# Editing a minibinder against a Fusobacterium DUF4376 domain-containing protein

Target sequence: MTKEEKIKNDIDVFLDEGEIIENKNLIKIPKPSIYHKWIDKEWVLNLKDLKLKKREELKQIRTSKLFENITVNGDTFQVRKDDLENFWEADYMLKNGEVTETDTRNWILADNNIKTFTYSHLMNVLTEFIKRKATIFNKFTELSIKLEFSKNIEEFEAIKWQ

Starting binder sequence: GMSVKELLDLIIFLISQFIGPDSEEGIDMIKAVARALVDYDDEKALQKELEKVAKKVIEKIKDNPKFQSSKEGQDKVKAFYASQ

Here is the predicted structure of the unmutated complex.
Amino acid sequence: MTKEEKIKNDIDVFLDEGEIIENKNLIKIPKPSIYHKWIDKEWVLNLKDLKLKKREELKQIRTSKLFENITVNGDTFQVRKDDLENFWEADYMLKNGEVTETDTRNWILADNNIKTFTYSHLMNVLTEFIKRKATIFNKFTELSIKLEFSKNIEEFEAIKWQ
Amino acid sequence: GMSVKELLDLIIFLISQFIGPDSEEGIDMIKAVARALVDYDDEKALQKELEKVAKKVIEKIKDNPKFQSSKEGQDKVKAFYASQ
Repeated sequence: MTKEEKIKNDIDVFLDEGEIIENKNLIKIPKPSIYHKWIDKEWVLNLKDLKLKKREELKQIRTSKLFENITVNGDTFQVRKDDLENFWEADYMLKNGEVTETDTRNWILADNNIKTFTYSHLMNVLTEFIKRKATIFNKFTELSIKLEFSKNIEEFEAIKWQ
Repeated sequence: GMSVKELLDLIIFLISQFIGPDSEEGIDMIKAVARALVDYDDEKALQKELEKVAKKVIEKIKDNPKFQSSKEGQDKVKAFYASQ
């Protein structure tokens, strides 16, 4: 007995996504988009929830880009939180007169090699990180505005970090 | 006066650098910009609304020490008021 025959005879059937029964007929409602969910016999789109999820995804991309290694004058530095603490310590020592711009210290590079740098050079690395951070945060704010402005799936899908 | 593009760039810069896009205030300002883009289809009306948003953002940051010590931030705000 087919599903349609069972429905005509008031026999219980399991309905797939997009299927409803109307006047003893099986009606198939096509999925409007990949983002729709079948809830309580209808295709439901919650664009607000999708925007919240994408904003978190963009925020994770922002964090990843923020802490990527940085190359300055041919030397590649790690700039994770712990590394940044060491850069700020160097900045503190310089600003408080504990060292001079031409004084040096050893630094472990991204490849684990140790090189000697002046405090001036280390401040150049920190400066380049700060500039990159500003660019990254401006991009995120721009994308956040576009995401809030989007009115439909087409506009929503167009919003990417690139 | 500043163009719509120039106003958007200013507002984005000020939110990003001095409020933070993750803060409750930053999110509120982002929503205000998005609302203006939805509600105002006339370029002059949109320009005026974005000027109001810019003024709200500036009022929020004016006492922020990071903004007060930022030459770039101060120069951009001066340029905005010069255009008024």

The site lay mainly along a target helix running from A134 to F149, with the basic residues R55, K59 and R62 alongside. The 84-residue binder covered it with two helices and the loop between them. Helix 1 lay against target F137, N138 and T141, the loop faced the basic patch, and helix 2 reached target I145, E148 and F149.

All structures and binding outcomes described here were computed, and none was measured. Each candidate was built from the best design up to that point, called the reference, and compared with it.

## 1. S16->T, V33->Y and L37->F

Binder S16, in helix 1, hydrogen-bonded to target N138, T141 and the backbone of F137. In helix 2, V33 touched target I145 and L37 touched F149. All three edits enlarged the side chain.

The modelled interaction became far weaker, and no reliable binding pose emerged. Two new aromatic rings may have crowded the helices, but no single edit could be blamed.

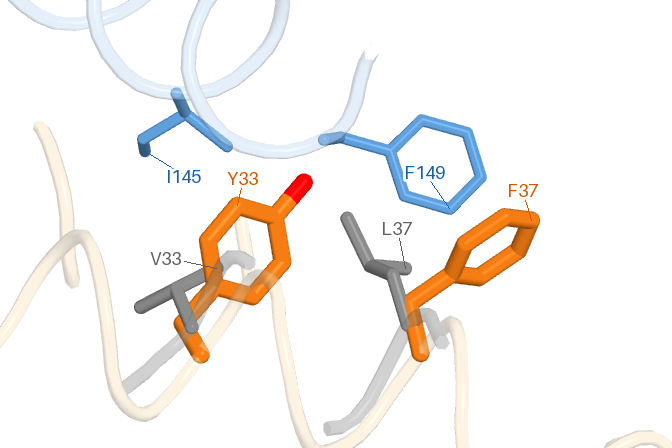
L37->F and V33->Y are overlaid on the reference pose near target I145 and F149, with old side chains gray, new ones orange and target residues blue. Only one of the repeated predictions is pictured each time, with dashes for its possible hydrogen bonds; the text follows the consensus of the predictions, so the two can differ.

## 2. I15->E, S16->T and L37->I

Binder I15 rested against target T141, beside the hydrogen bonds of S16, while L37 met target F149.

By the score, this candidate was far inferior. It could not be placed with confidence, so its contacts were unknown. Putting a charge at a hydrophobic contact was one plausible cost, and branching at position 16 was another.

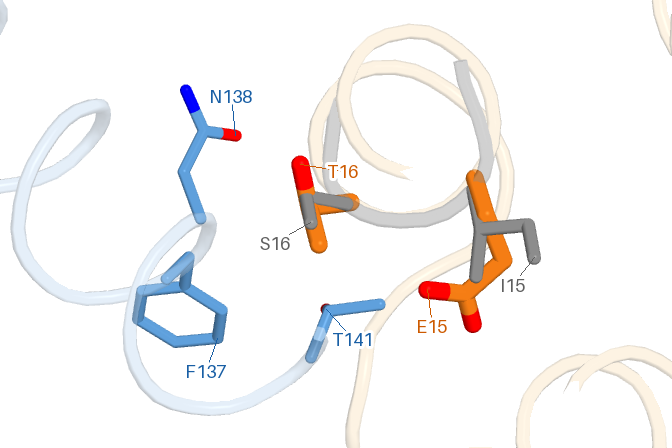
S16->T and I15->E are overlaid on the reference pose beside target F137, N138 and T141.

## 3. S16->D, D22->N and L37->K

Binder D22, in the loop, formed salt bridges with target R55 and R62 and touched K59. Its charge was removed, while charges replaced S16, near target F137, and L37, near F149.

The result was a much weaker modelled interaction with no dependable pose. Losing salt bridges and burying new charges could each have contributed.

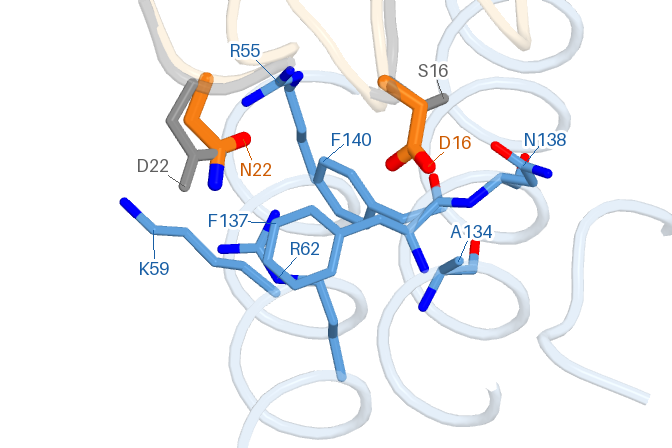
D22->N and S16->D are shown on the reference pose among target residues including R55, R62, F137 and N138.

## 4. F13->Y, S16->T and D22->E

Binder F13 only grazed target N138, whereas S16 hydrogen-bonded to it and D22 paired with the two target arginines. Each replacement was a close chemical relative.

The candidate scored far below the reference, and its placement was uncertain. Similar chemistry does not guarantee a similar fit, and the extra carbon at position 16 or 22 may have disturbed the polar contacts.

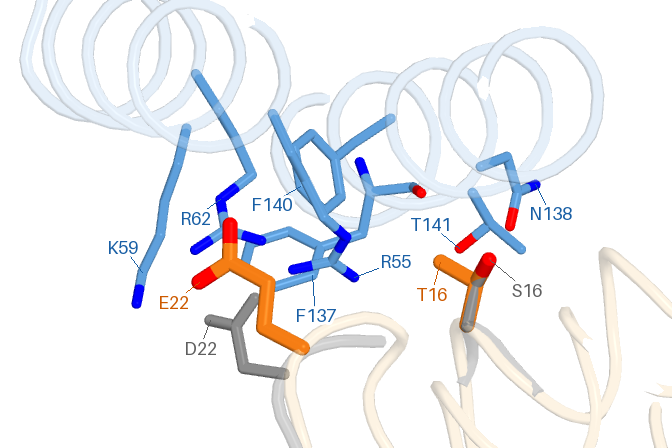
S16->T and D22->E are laid onto the reference pose near target R55, R62, F137 and T141.

## 5. D22->P, I27->V and L37->I

Binder D22 and the helix 2 residue I27 both contacted target R55, and L37 lay against F149.

The modelled interaction weakened greatly, leaving no trustworthy pose. Proline carries no charge and restricts the backbone, so the loop edit was a reasonable suspect, though it was not tested alone.

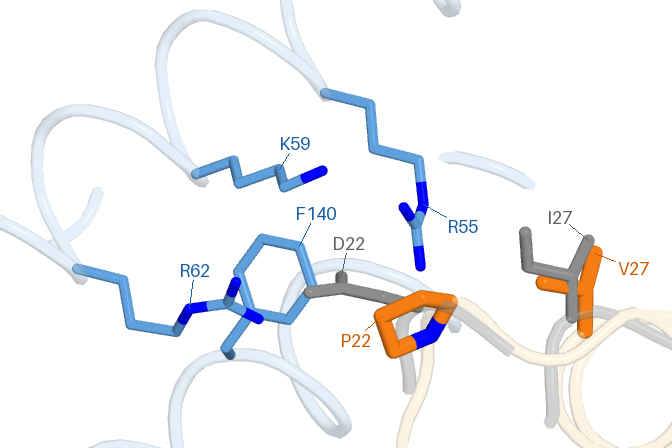
D22->P and I27->V are overlaid on the reference pose with target R55, K59, R62 and F140.

## 6. V38->S

Binder V38, in helix 2, touched target F149 at the edge of the site. Serine is smaller and polar.

The modelled interaction grew stronger, and this candidate became the reference, carrying S38 forward. S38 still touched F149, so the contacts did not explain the gain. A small polar group may simply have suited this rim position better.

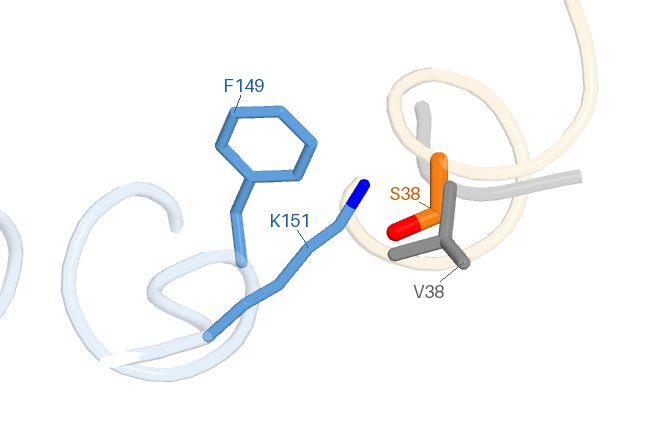
V38->S is shown beside target F149 and K151.

## 7. S16->D, P21->Y and I30->L

Binder P21, in the loop, lay against target F137 and F140, and its backbone hydrogen-bonded to R55. I30, in helix 2, sat among target T141, S144 and I145, while S16 made its hydrogen bonds nearby.

This combination was far inferior by the score and gave no reliable pose. Tyrosine may have been too large for the space around proline, although the other edits could also have spoiled the fit.

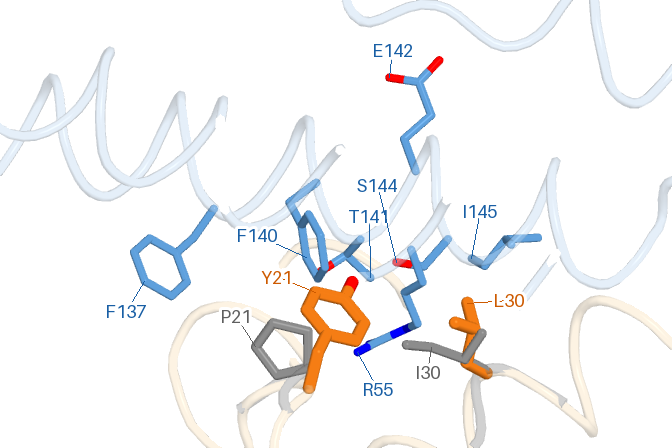
I30->L and P21->Y are laid onto the reference pose near target F137, F140, T141, S144 and I145.

## 8. Q17->R, D22->G and I30->R

Binder Q17, in helix 1, hydrogen-bonded to target N138 and the backbone of A134. D22 supplied the salt bridges, and I30 covered the middle of the target helix.

A far weaker modelled interaction followed, without a credible pose. Adding two arginines and removing an acid probably worked against a site with a basic patch.

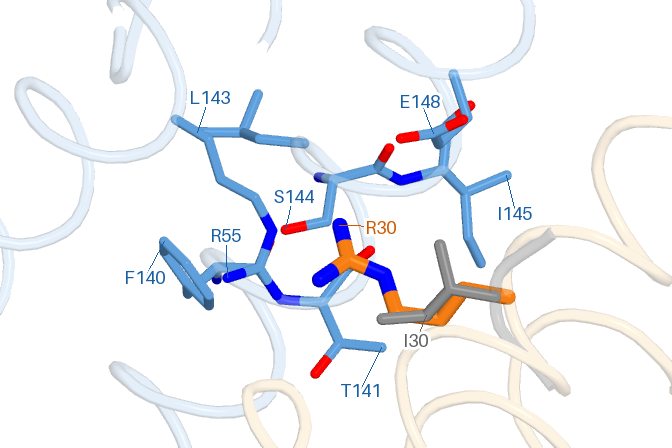
I30->R is overlaid on the reference pose among target residues including R55, T141, S144 and I145.

## 9. Q17->M, P21->V and I27->V

Binder Q17 had polar contacts with target A134 and N138, P21 met F137 and F140, and I27 had touched R55 in the starting design.

The score put this candidate far behind, and its contacts could not be assigned with confidence. Methionine lacks glutamine's hydrogen-bonding amide and valine lacks proline's constraining ring, and either loss may have mattered.

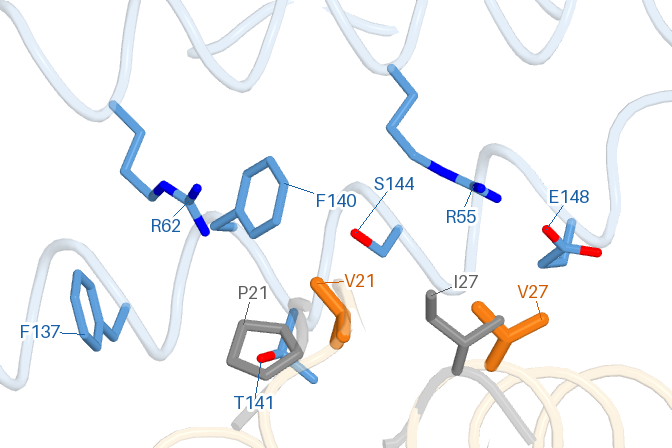
P21->V and I27->V are shown with target residues including R55, F137 and F140.

## 10. S16->G, Q17->N and D63->N

Binder S16 and Q17 both hydrogen-bonded to target N138 and to the target backbone. Binder D63, in a loop, had no lasting contact with the target.

The modelled interaction got weaker. G16 only brushed target F137, N138 and T141, while N17 kept a hydrogen bond to N138 but no longer reached A134. The shorter side chains probably cost packing, and glycine may also have destabilized helix 1.

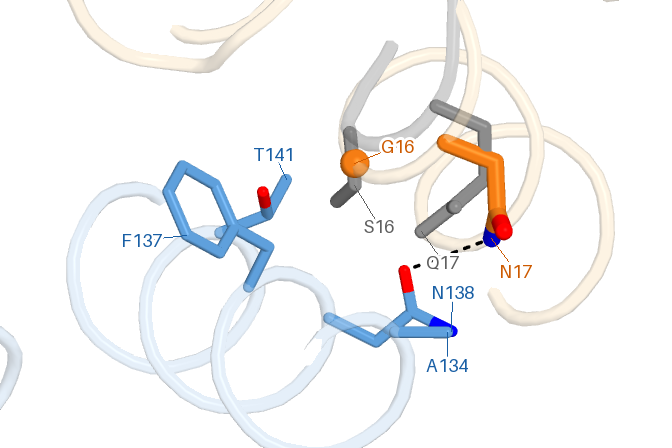
S16->G and Q17->N are shown opposite target A134, F137, N138 and T141.

## 11. I15->M, Q17->E and A34->D

Binder I15 touched target T141, Q17 bonded to A134 and N138, and A34, in helix 2, nestled against E148 and F149.

The candidate proved far inferior by the score, with no dependable pose. D34 may have repelled target E148, and E17 would normally be unable to donate a side-chain hydrogen bond. The effects could not be separated.

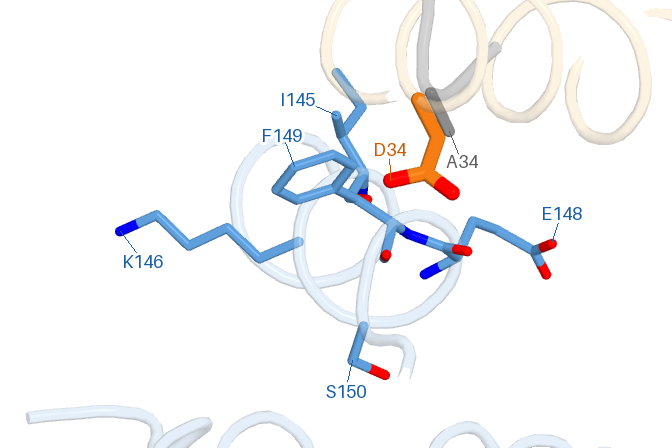
A34->D is laid onto the reference pose near target I145, E148 and F149.

## 12. D22->E

Binder D22 bridged target R55 and R62. This edit kept its charge and added one methylene group.

The modelled interaction became much weaker. E22 touched K59 and R62 and kept the R62 salt bridge, but the bridge to R55 was gone, and binder P21 lost contact with target F137. Aspartate's length apparently let it engage both arginines while keeping the loop seated.

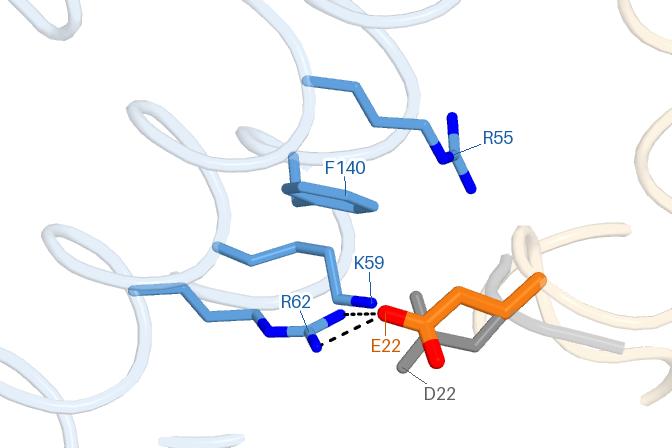
D22->E is shown with target R55, K59, R62 and F140.

## 13. A34->Y

The methyl group of binder A34 lay against target E148 and F149. Tyrosine put a large aromatic ring there.

By the score, the candidate fell far short of the reference, and no reliable pose was found. Because this edit stood alone, it suggested that the helices approached too closely here to admit a ring.

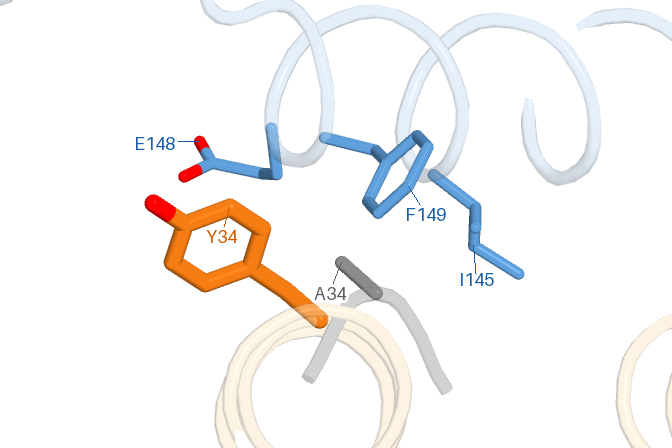
A34->Y is shown beside target I145, E148 and F149.

## 14. S16->A, V33->T and L37->I

Binder S16 hydrogen-bonded to target F137, N138 and T141, V33 touched I145, and L37 touched F149.

This candidate was superior by the score and became the reference, with all three edits joining S38. A16 still lay against F137 and N138 without the hydrogen bonds. T33 and I37 kept their predecessors' partners, while S38 lost contact with F149.

Alanine favors helices and avoids the cost of burying a hydroxyl, which may have outweighed the lost bonds. Its contribution was not isolated, however.

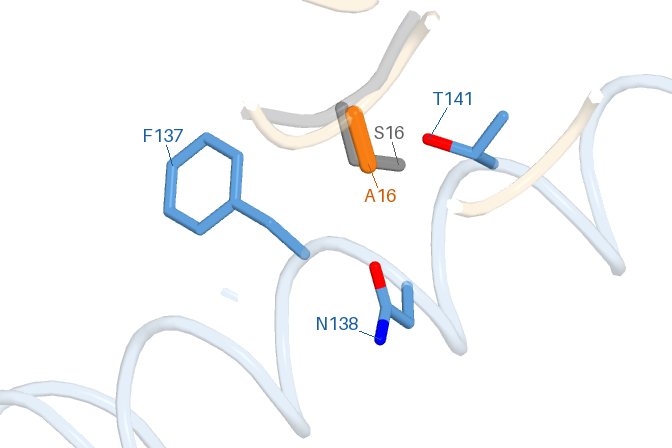
S16->A is shown against target F137, N138 and T141.

## 15. I37->L

Binder I37 rested on target F149, and this edit restored the starting leucine.

The modelled interaction was essentially unchanged, so the reference kept I37. L37 also touched F149, and binder S38 regained its contact there. Either isomer seemed adequate, which pointed to A16, T33 or both as the source of the previous gain.

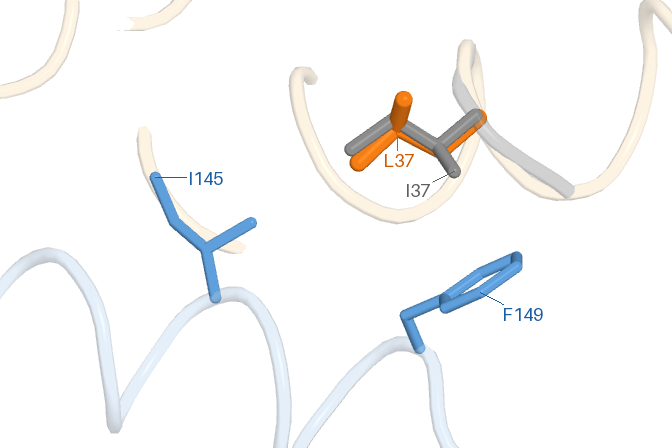
I37->L is shown near target I145 and F149.

## 16. I15->M

Binder I15 lay against target T141. Methionine is also hydrophobic, but longer and unbranched.

The edit weakened the modelled interaction. M15 still touched T141, but binder I30 no longer did, suggesting that methionine disturbed the packing where both binder helices met that residue.

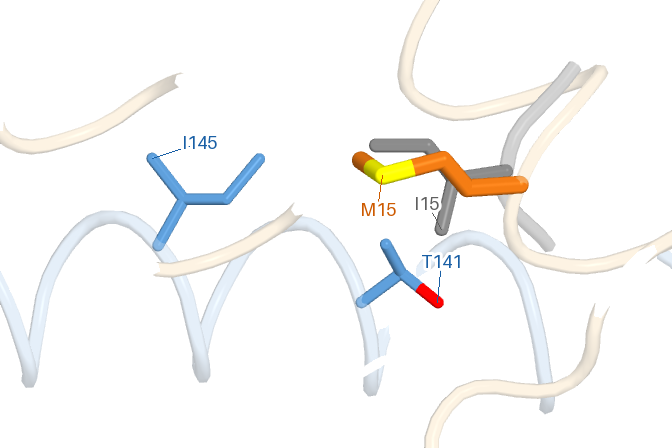
I15->M is shown with target T141 and I145.

## The best design and what the target wants

Candidate 14 was the best overall. It carried S16->A, V33->T, L37->I and V38->S, had a confidently predicted interface, and was far superior to the start by the score.

Final binder sequence: GMSVKELLDLIIFLIAQFIGPDSEEGIDMIKATARAISDYDDEKALQKELEKVAKKVIEKIKDNPKFQSSKEGQDKVKAFYASQ

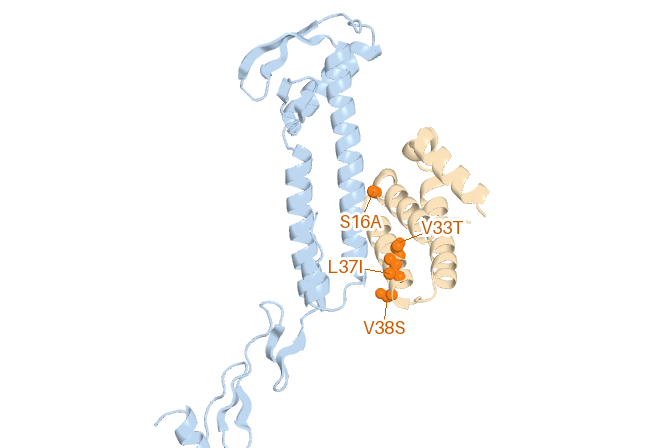
The whole final complex is shown with the target pale blue, the binder pale orange and side chains that differ from the start as orange spheres.

The predictions favored a close-fitting hydrophobic face, with binder I12, I15 and I30 around target T141 and I145, a small A34 against E148 and F149, and isoleucine or leucine at 37 on F149. Alanine at 16 and threonine at 33 were favored together, and serine was preferred to valine at 38.

The favored designs also kept binder Q17 hydrogen-bonded to target A134 and N138, P21 against F137 and F140, and D22 paired with R55 and R62. Support for I12 came only from its contacts, and Q17, P21 and I30 were changed only alongside other residues.

Single edits argued most directly against glutamate at 22, tyrosine at 34 and methionine at 15. Less conclusively, the predictions also disfavored new charges on the packed face, loss of the loop's acid, and glycine, threonine or aspartate at 16.